# Minibinder variants against MraZ

The target was the transcriptional regulator MraZ from Desulfovibrio.

Target sequence: MAGKRGKNGRDSASLQAGGKKWQIVTKDGSSCPSRRKQVAVRKLFTKSSQRSLDDKGRLMLPAAFREALTAESGGTFWLTCLYGRLVAYLPDEWDALVEELYRIPAPSPALVRFCAKVVGLAEELSCNRQGRVRIPQPLLKEAGIAVTAGAGAQVMVIGMYSRFEIWDLERFNAIDTGDVSAELAAKGLSIGL

Starting binder sequence: MSPKQREAVEAMEEARKNERRFRRMGARGEITPKKARILIRFMKDHYANAKRWLESLIAEAAQ

Predicted structure:
């Protein structure tokens, strides 16, 4: 990825994963008249499920995720760790992220370390026809997914529309959101929360 | 040196440290040669960005 994608029939931004020109998912009610950005978040990965990871780091992706990966990229994706969980990107979105990272002006030392970790840990992976992928041990360790010899681990695989995430199951279940209803109301969200 | 100038110098040092680490990882076969080249360039670009930041801070202090 590092460096530019070039201009051989594709924009330098990697938002056109799988060659599609438009993202189908739109947020309702964007207010700007006819000047709306036409690129919307696509709903490629929308389910979540608990899955088993074996002690070799092998995971069966949900069938719908395998199908989306096959259609968009031939089954390949980039996997890195962000804030204690694994995040999977389509190749074009990964290229765009890396390009944004190295363009950050005035980088603090912490930001440099963060970027080095995110990009340095990243691996390009492929799932097979059945949806099996092997996650490298350094990524599992960084995500706090403790794989025990002979026992493996339990993970939550989470669709996030244009990307998906893999969390240690216990850490995912331990997320405490508190009561955010007052904040949501103050921010004027139009969804039924 | 101002706190922001010190921060920029530290960012340059972090970029060099990581460039050396990726170079060693490539030499040890821990990453492919292609991945090593990409990561080394990535860290060199960060170094250049931090250096430009430091230069702008020095120029701003000089008016």
């Amino acid at each position: 990825m590092a460096g530019k994608r070039g201009k051989n029939g594709r924009d330098s931004a990697s938002l056109q994963a799988g060659g599609k020109k438009w993202q189908i998912v739109t947020k309702d009610g964007s207010s700007c008249p006819s000047r709306r950005k036409q690129v919307a978040v696509r709903k490629l990965f929308t389910k979540s499920s608990q899955r088993s990871l074996d002690d070799k780091g092998r995971l069966m992706l949900p069938a719908a995720f395998r199908e989306a990966l096959t259609a968009e990229s031939g089954g390949t994706f980039w996997l890195t760790c962000l804030y204690g969980r694994l995040v999977a990107y389509l190749p074009d979105e990964w290229d765009a992220l890396v390009e944004e990272l190295y363009r950050i002006p005035a980088p603090s030392p912490a930001l440099v370390r963060f970027c080095a970790k995110v990009v340095g840990l990243a691996e390009e992976l492929s799932c097979n026809r059945q949806g099996r992928v092997r996650i490298p041990q350094p990524l599992l360790k960084e995500a706090g997914i403790a794989v025990t010899a002979g026992a493996g681990a339990q993970v939550m695989v989470i669709g996030m529309y244009s990307r998906f995430e893999i969390w240690d199951l216990e850490r995912f279940n331990a997320i405490d959101t508190g009561d955010v209803s007052a904040e949501l109301a103050a921010k004027g969200l139009s969804i039924g929360l | 040196m101002s706190p922001k100038q010190r921060e920029a110098v530290e960012a340059m040092e972090e970029a060099r440290k990581n460039e050396r680490r990726f170079r060693r990882m490539g030499a040890r076969g821990e990453i492919t040669p292609k991945k090593a080249r990409i990561l080394i360039r990535f860290m060199k670009d960060h170094y250049a960005n931090a250096k430009r930041w430091l230069e702008s801070l020095i120029a701003e202090a000089a008016q």

All structures and binding outcomes here came from a computational model's assessment of each interface, and none was measured.

1. The first candidate carried R41E in the binder's second helix, where Arg41 had no consistent contact with the target. Predicted affinity was essentially unchanged, so the starting design remained the current lead. Glu41 also stayed clear of the target, which probably explains why the charge reversal was tolerated.

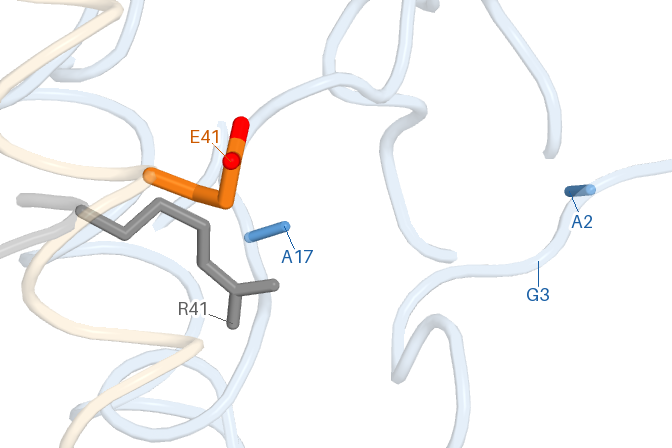
R41E with the binder's old side chain in gray, its new one in orange, and target Ala2, Gly3 and Ala17 in blue. Throughout, dashed lines are the polar contacts of just the one model drawn; some don't hold up in repeat predictions, and the text doesn't count them.

2. K35Y and R41V were made together in the second helix. Unlike Arg41, binder Lys35 was closely engaged, hydrogen bonding to the backbone of target Gly120 and Ala122 and forming a salt bridge with Glu123. Predicted affinity decreased sharply, and the binder could not be placed reliably. Loss of the lysine's charged amine was the likely cause, although neither change was tested alone.

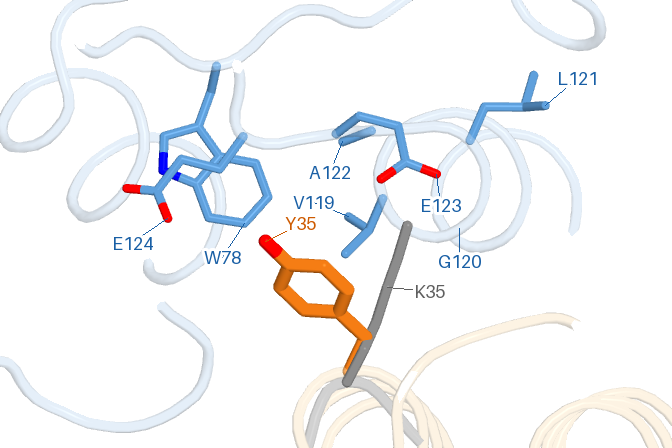
K35Y overlaid on the earlier pose, near target Gly120, Ala122 and Glu123.

3. E14D shortened a first-helix glutamate that lay against target Pro109, Val112 and Arg113 and formed a salt bridge with that arginine. The change decreased predicted affinity and left the binding position uncertain. Aspartate keeps the charge but is one methylene shorter, so reach may matter here.

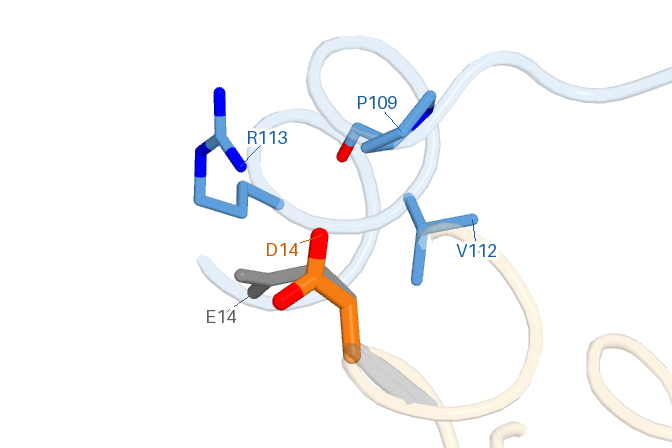
E14D overlaid on the earlier pose, with target Pro109, Val112 and Arg113.

4. I38V removed a methyl group from binder Ile38, a second-helix residue with no persistent target contact. Predicted affinity increased, and this candidate became the current lead. Val38 made no lasting contact either, while binder Phe22 lost its contact with target Ala116. These contacts did not explain the gain.

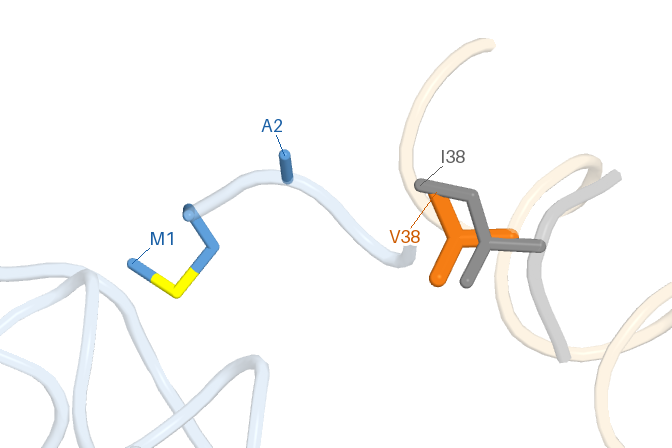
I38V with target Met1 and Ala2.

5. K35E reversed the charge of the binder lysine that bonded to target Glu123 and the backbone of Gly120 and Ala122. A large decrease in predicted affinity followed, with no dependable model of the complex. Glutamate cannot donate those hydrogen bonds and would probably repel Glu123. As in candidate 2, the site appeared to need a positively charged donor.

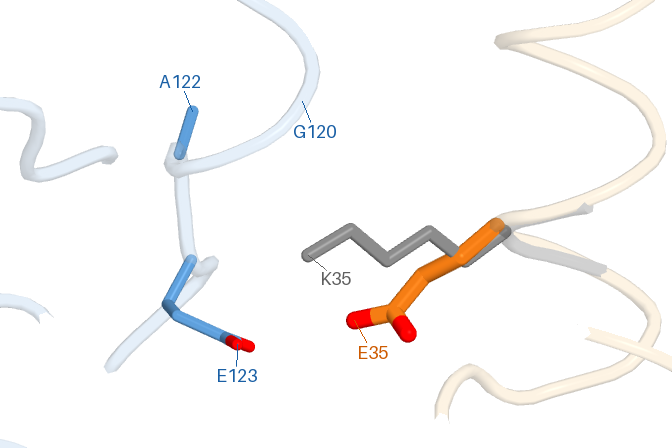
K35E overlaid on the earlier pose, with target Gly120, Ala122 and Glu123.

6. E14M put an uncharged, flexible side chain in place of the binder glutamate that paired with target Arg113 and touched Pro109 and Val112. Predicted affinity fell steeply, and the new contacts could not be assigned. Methionine offers length without charge, whereas aspartate had offered charge without length, suggesting that this position needed both.

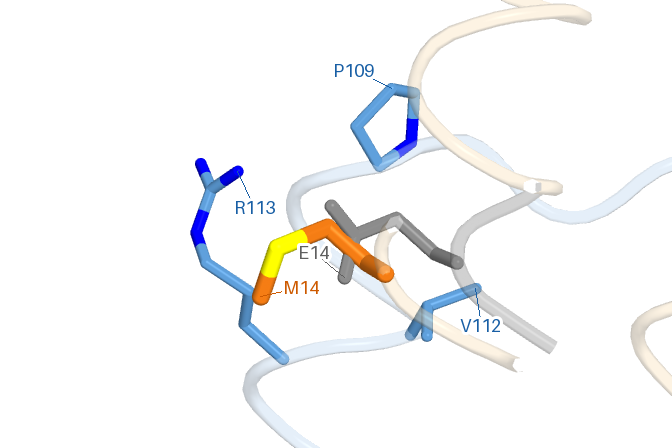
E14M with target Pro109, Val112 and Arg113.

7. A11F added an aromatic ring to the first helix, where binder Ala11 rested on target Pro109. This greatly decreased predicted affinity, and no reliable binding arrangement emerged. The helix probably ran too close to the proline to accommodate a ring.

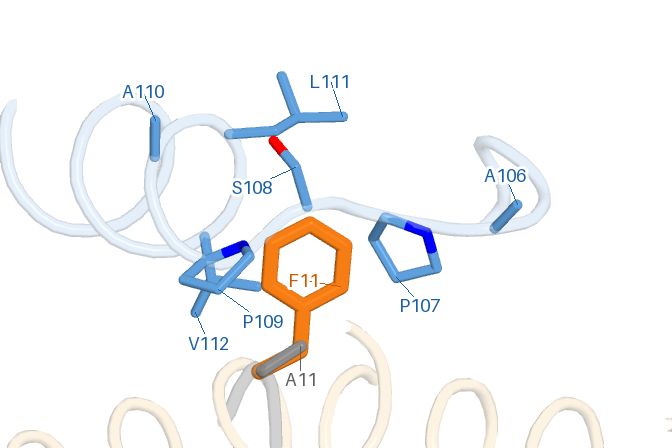
A11F overlaid on the earlier pose, near target Ser108, Pro109 and Val112.

8. F42M and N49K were combined in the second helix. Binder Phe42 sat among target Val98, Leu101, Tyr102, Cys115 and Val119, while binder Asn49 hydrogen bonded to the backbone of target Tyr102 and Ile104 and touched Pro107. The pair increased predicted affinity and joined I38V in the current lead. Met42 contacted target Leu101, Tyr102 and Val119, and Lys49 kept the Tyr102 hydrogen bond while lying along target Arg103 and Ile104. Among other shifts, binder Ala11 gained contact with target Ser108, and binder Phe22 traded target Gly120 for Ala116. Flexible methionine may have fitted the hydrophobic patch better than a rigid ring, but this comparison could not separate the two changes.

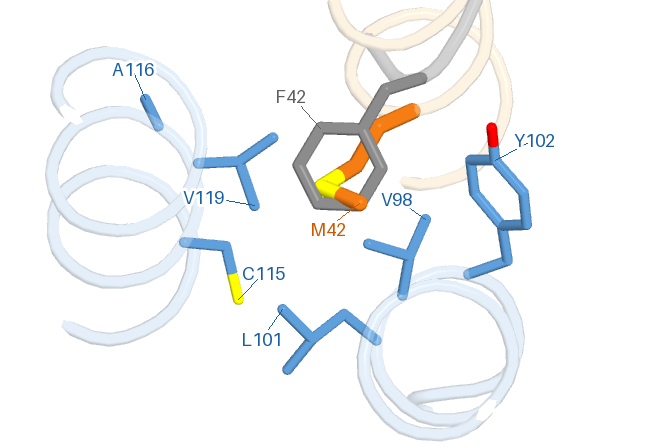
F42M with target Val98, Leu101, Tyr102, Cys115 and Val119.

9. R21F replaced a first-helix arginine that only grazed target Ala116. Predicted affinity decreased substantially. Phe21 found no consistent partner, binder Met43 lost target Val112, and binder Lys49 lost its packing against target Arg103 and Ile104. New contacts also appeared, including a backbone hydrogen bond between binder Val38 and target Tyr102. The binder may have settled differently, since the arginine's marginal contact did not account for so large a loss.

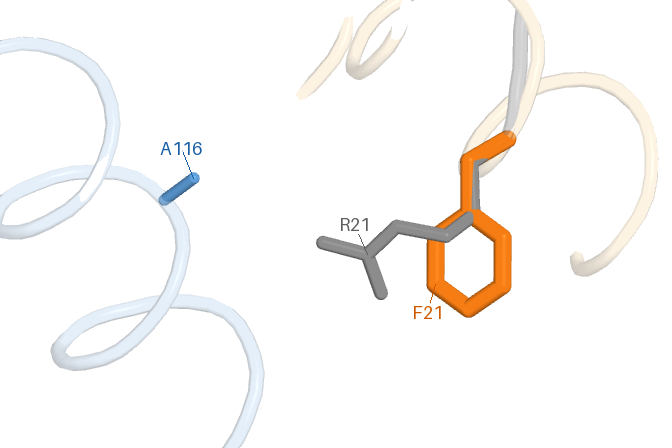
R21F with target Ala116.

10. E7F exchanged binder Glu7, which touched target Pro109 from early in the first helix, for an aromatic residue. The result was a steep decrease in predicted affinity and an uncertain placement of the binder. Aromatic rings often stack well on proline, but here the glutamate's charge or slimmer shape seemed to matter more.

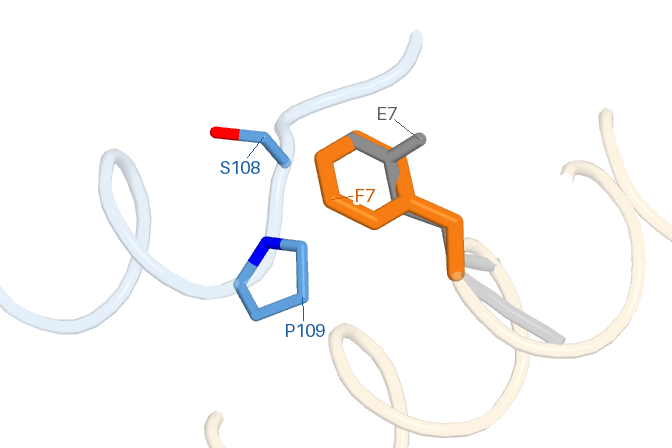
E7F with target Ser108 and Pro109.

11. M43W enlarged the second-helix methionine that lay against target Val112 and Ala116. Predicted affinity dropped far below that of the current lead, and the complex could not be modelled with confidence. A rigid indole was probably too bulky for the space beside this target helix.

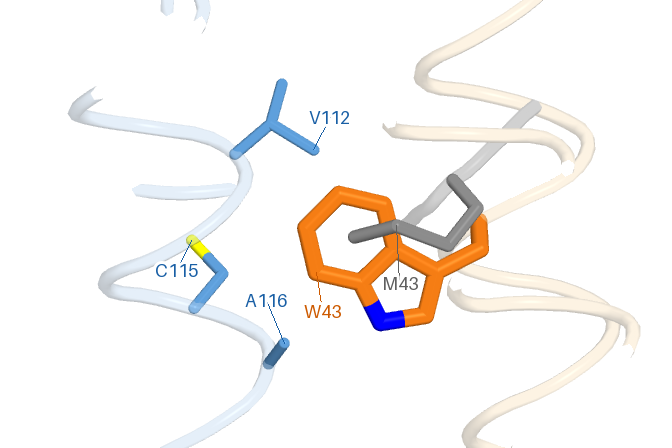
M43W with target Val112, Cys115 and Ala116.

12. A11D introduced a negative charge at binder Ala11, which by then touched target Ser108 and Pro109. Predicted affinity decreased strongly, leaving no trustworthy view of the contacts. Aspartate is much smaller than phenylalanine, so even modest added bulk, or the cost of burying a charge, may have been too much.

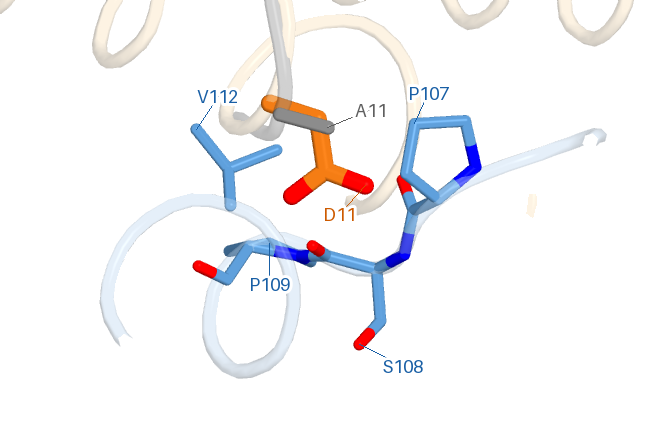
A11D overlaid on the earlier pose, with target Pro107, Ser108, Pro109 and Val112.

13. E10A trimmed another first-helix glutamate in contact with target Pro109. Predicted affinity held about level, and the change was not carried forward. Ala10 still reached the proline, suggesting that the carboxylate contributed little.

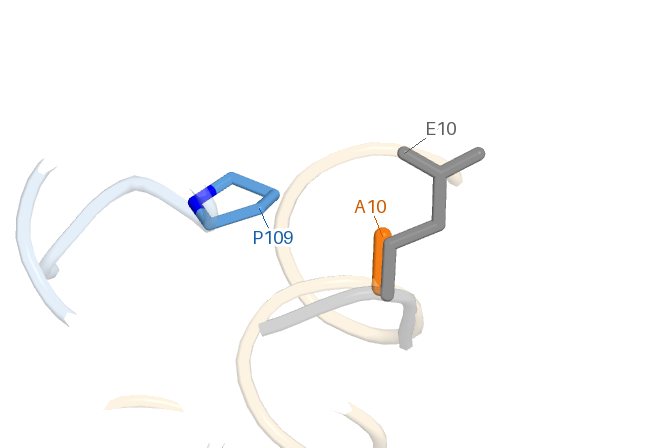
E10A with target Pro109.

14. A11K and F22I were paired in the first helix, where Ala11 met target Ser108 and Pro109, and binder Phe22 met target Ala116. Together they caused a large decrease in predicted affinity, and the binder's position was unresolved. Crowding by lysine would fit the other results at position 11, although F22I may also have contributed.

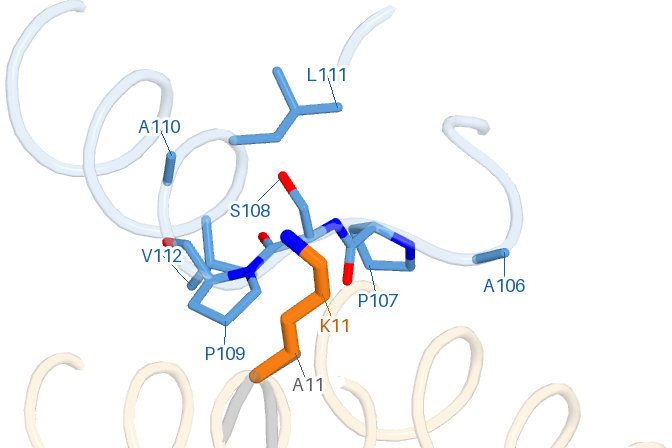
A11K overlaid on the earlier pose, near target Ser108, Pro109 and Val112.

15. E7H placed an imidazole ring where binder Glu7 touched target Pro109. Predicted affinity decreased by a wide margin. His7 nevertheless kept that contact, and binder Glu14 regained its own contact with the proline, so lost packing did not explain the result. Taken with E7F, it suggested a preference for negative charge or an intolerance of rings.

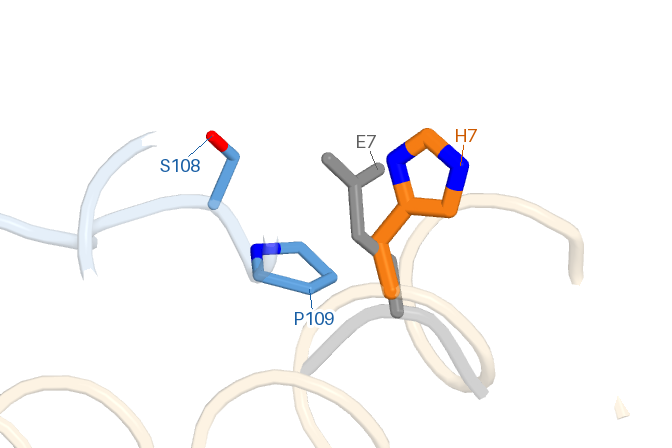
E7H with target Ser108 and Pro109.

16. K49N returned asparagine to the second helix, where Lys49 hydrogen bonded to the backbone of target Tyr102 and lay along Arg103 and Ile104. Predicted affinity increased, making this the current lead. Binder Asn49 bonded to the backbone of both target Tyr102 and Ile104 and touched Pro107, while binder His46 lost contact with that proline. The short amide probably matched this stretch of backbone better. Because this candidate differed from candidate 4 only by F42M, it also tied the gain in candidate 8 to the methionine.

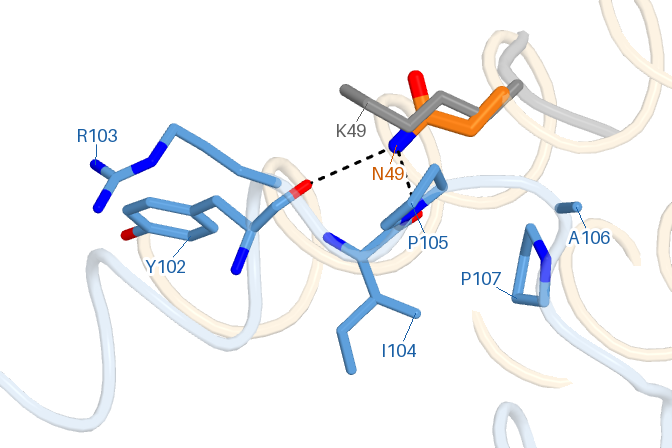
K49N with target Tyr102, Arg103, Ile104 and Pro107.

Candidate 16 ranked highest overall. It carried I38V and F42M, and had a confidently modelled interface and much higher predicted affinity than the starting design.

Final binder sequence: MSPKQREAVEAMEEARKNERRFRRMGARGEITPKKARVLIRMMKDHYANAKRWLESLIAEAAQ

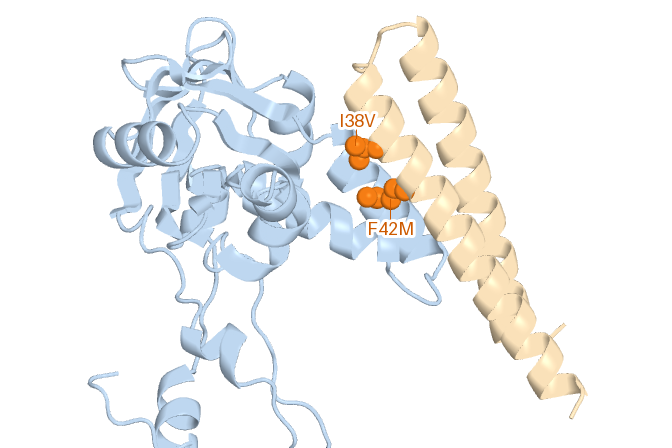
The final complex, with the target in pale blue, the binder in pale orange, and the side chains changed by I38V and F42M as orange spheres.

On the binder's second helix, the predictions favored a hydrophobic center flanked by polar anchors. Methionine was preferred to phenylalanine at position 42, against target Leu101, Tyr102 and Val119, and to tryptophan at position 43, against target Val112 and Ala116. On one side, binder Lys35 supplied a positive charge for target Glu123 and hydrogen bonds to the nearby backbone. On the other, binder Asn49 offered a short amide to the backbone of target Tyr102 and Ile104. Valine was favored over isoleucine at binder position 38 and touched target Tyr102 in the final model, though the reason for its advantage remained unclear.

On the first helix, the predictions favored a small alanine at position 11 against target Ser108 and Pro109, a glutamate at 14 long enough to pair with target Arg113, and retention of binder Glu7 and Arg21. Binder positions 10 and 41 each tolerated the single change tried alone there. For predicted affinity, the changes to avoid were bulk or charge at 11, shortening or neutralizing 14, removing the positive charge at 35, and introducing rings at 7, 21 or 43.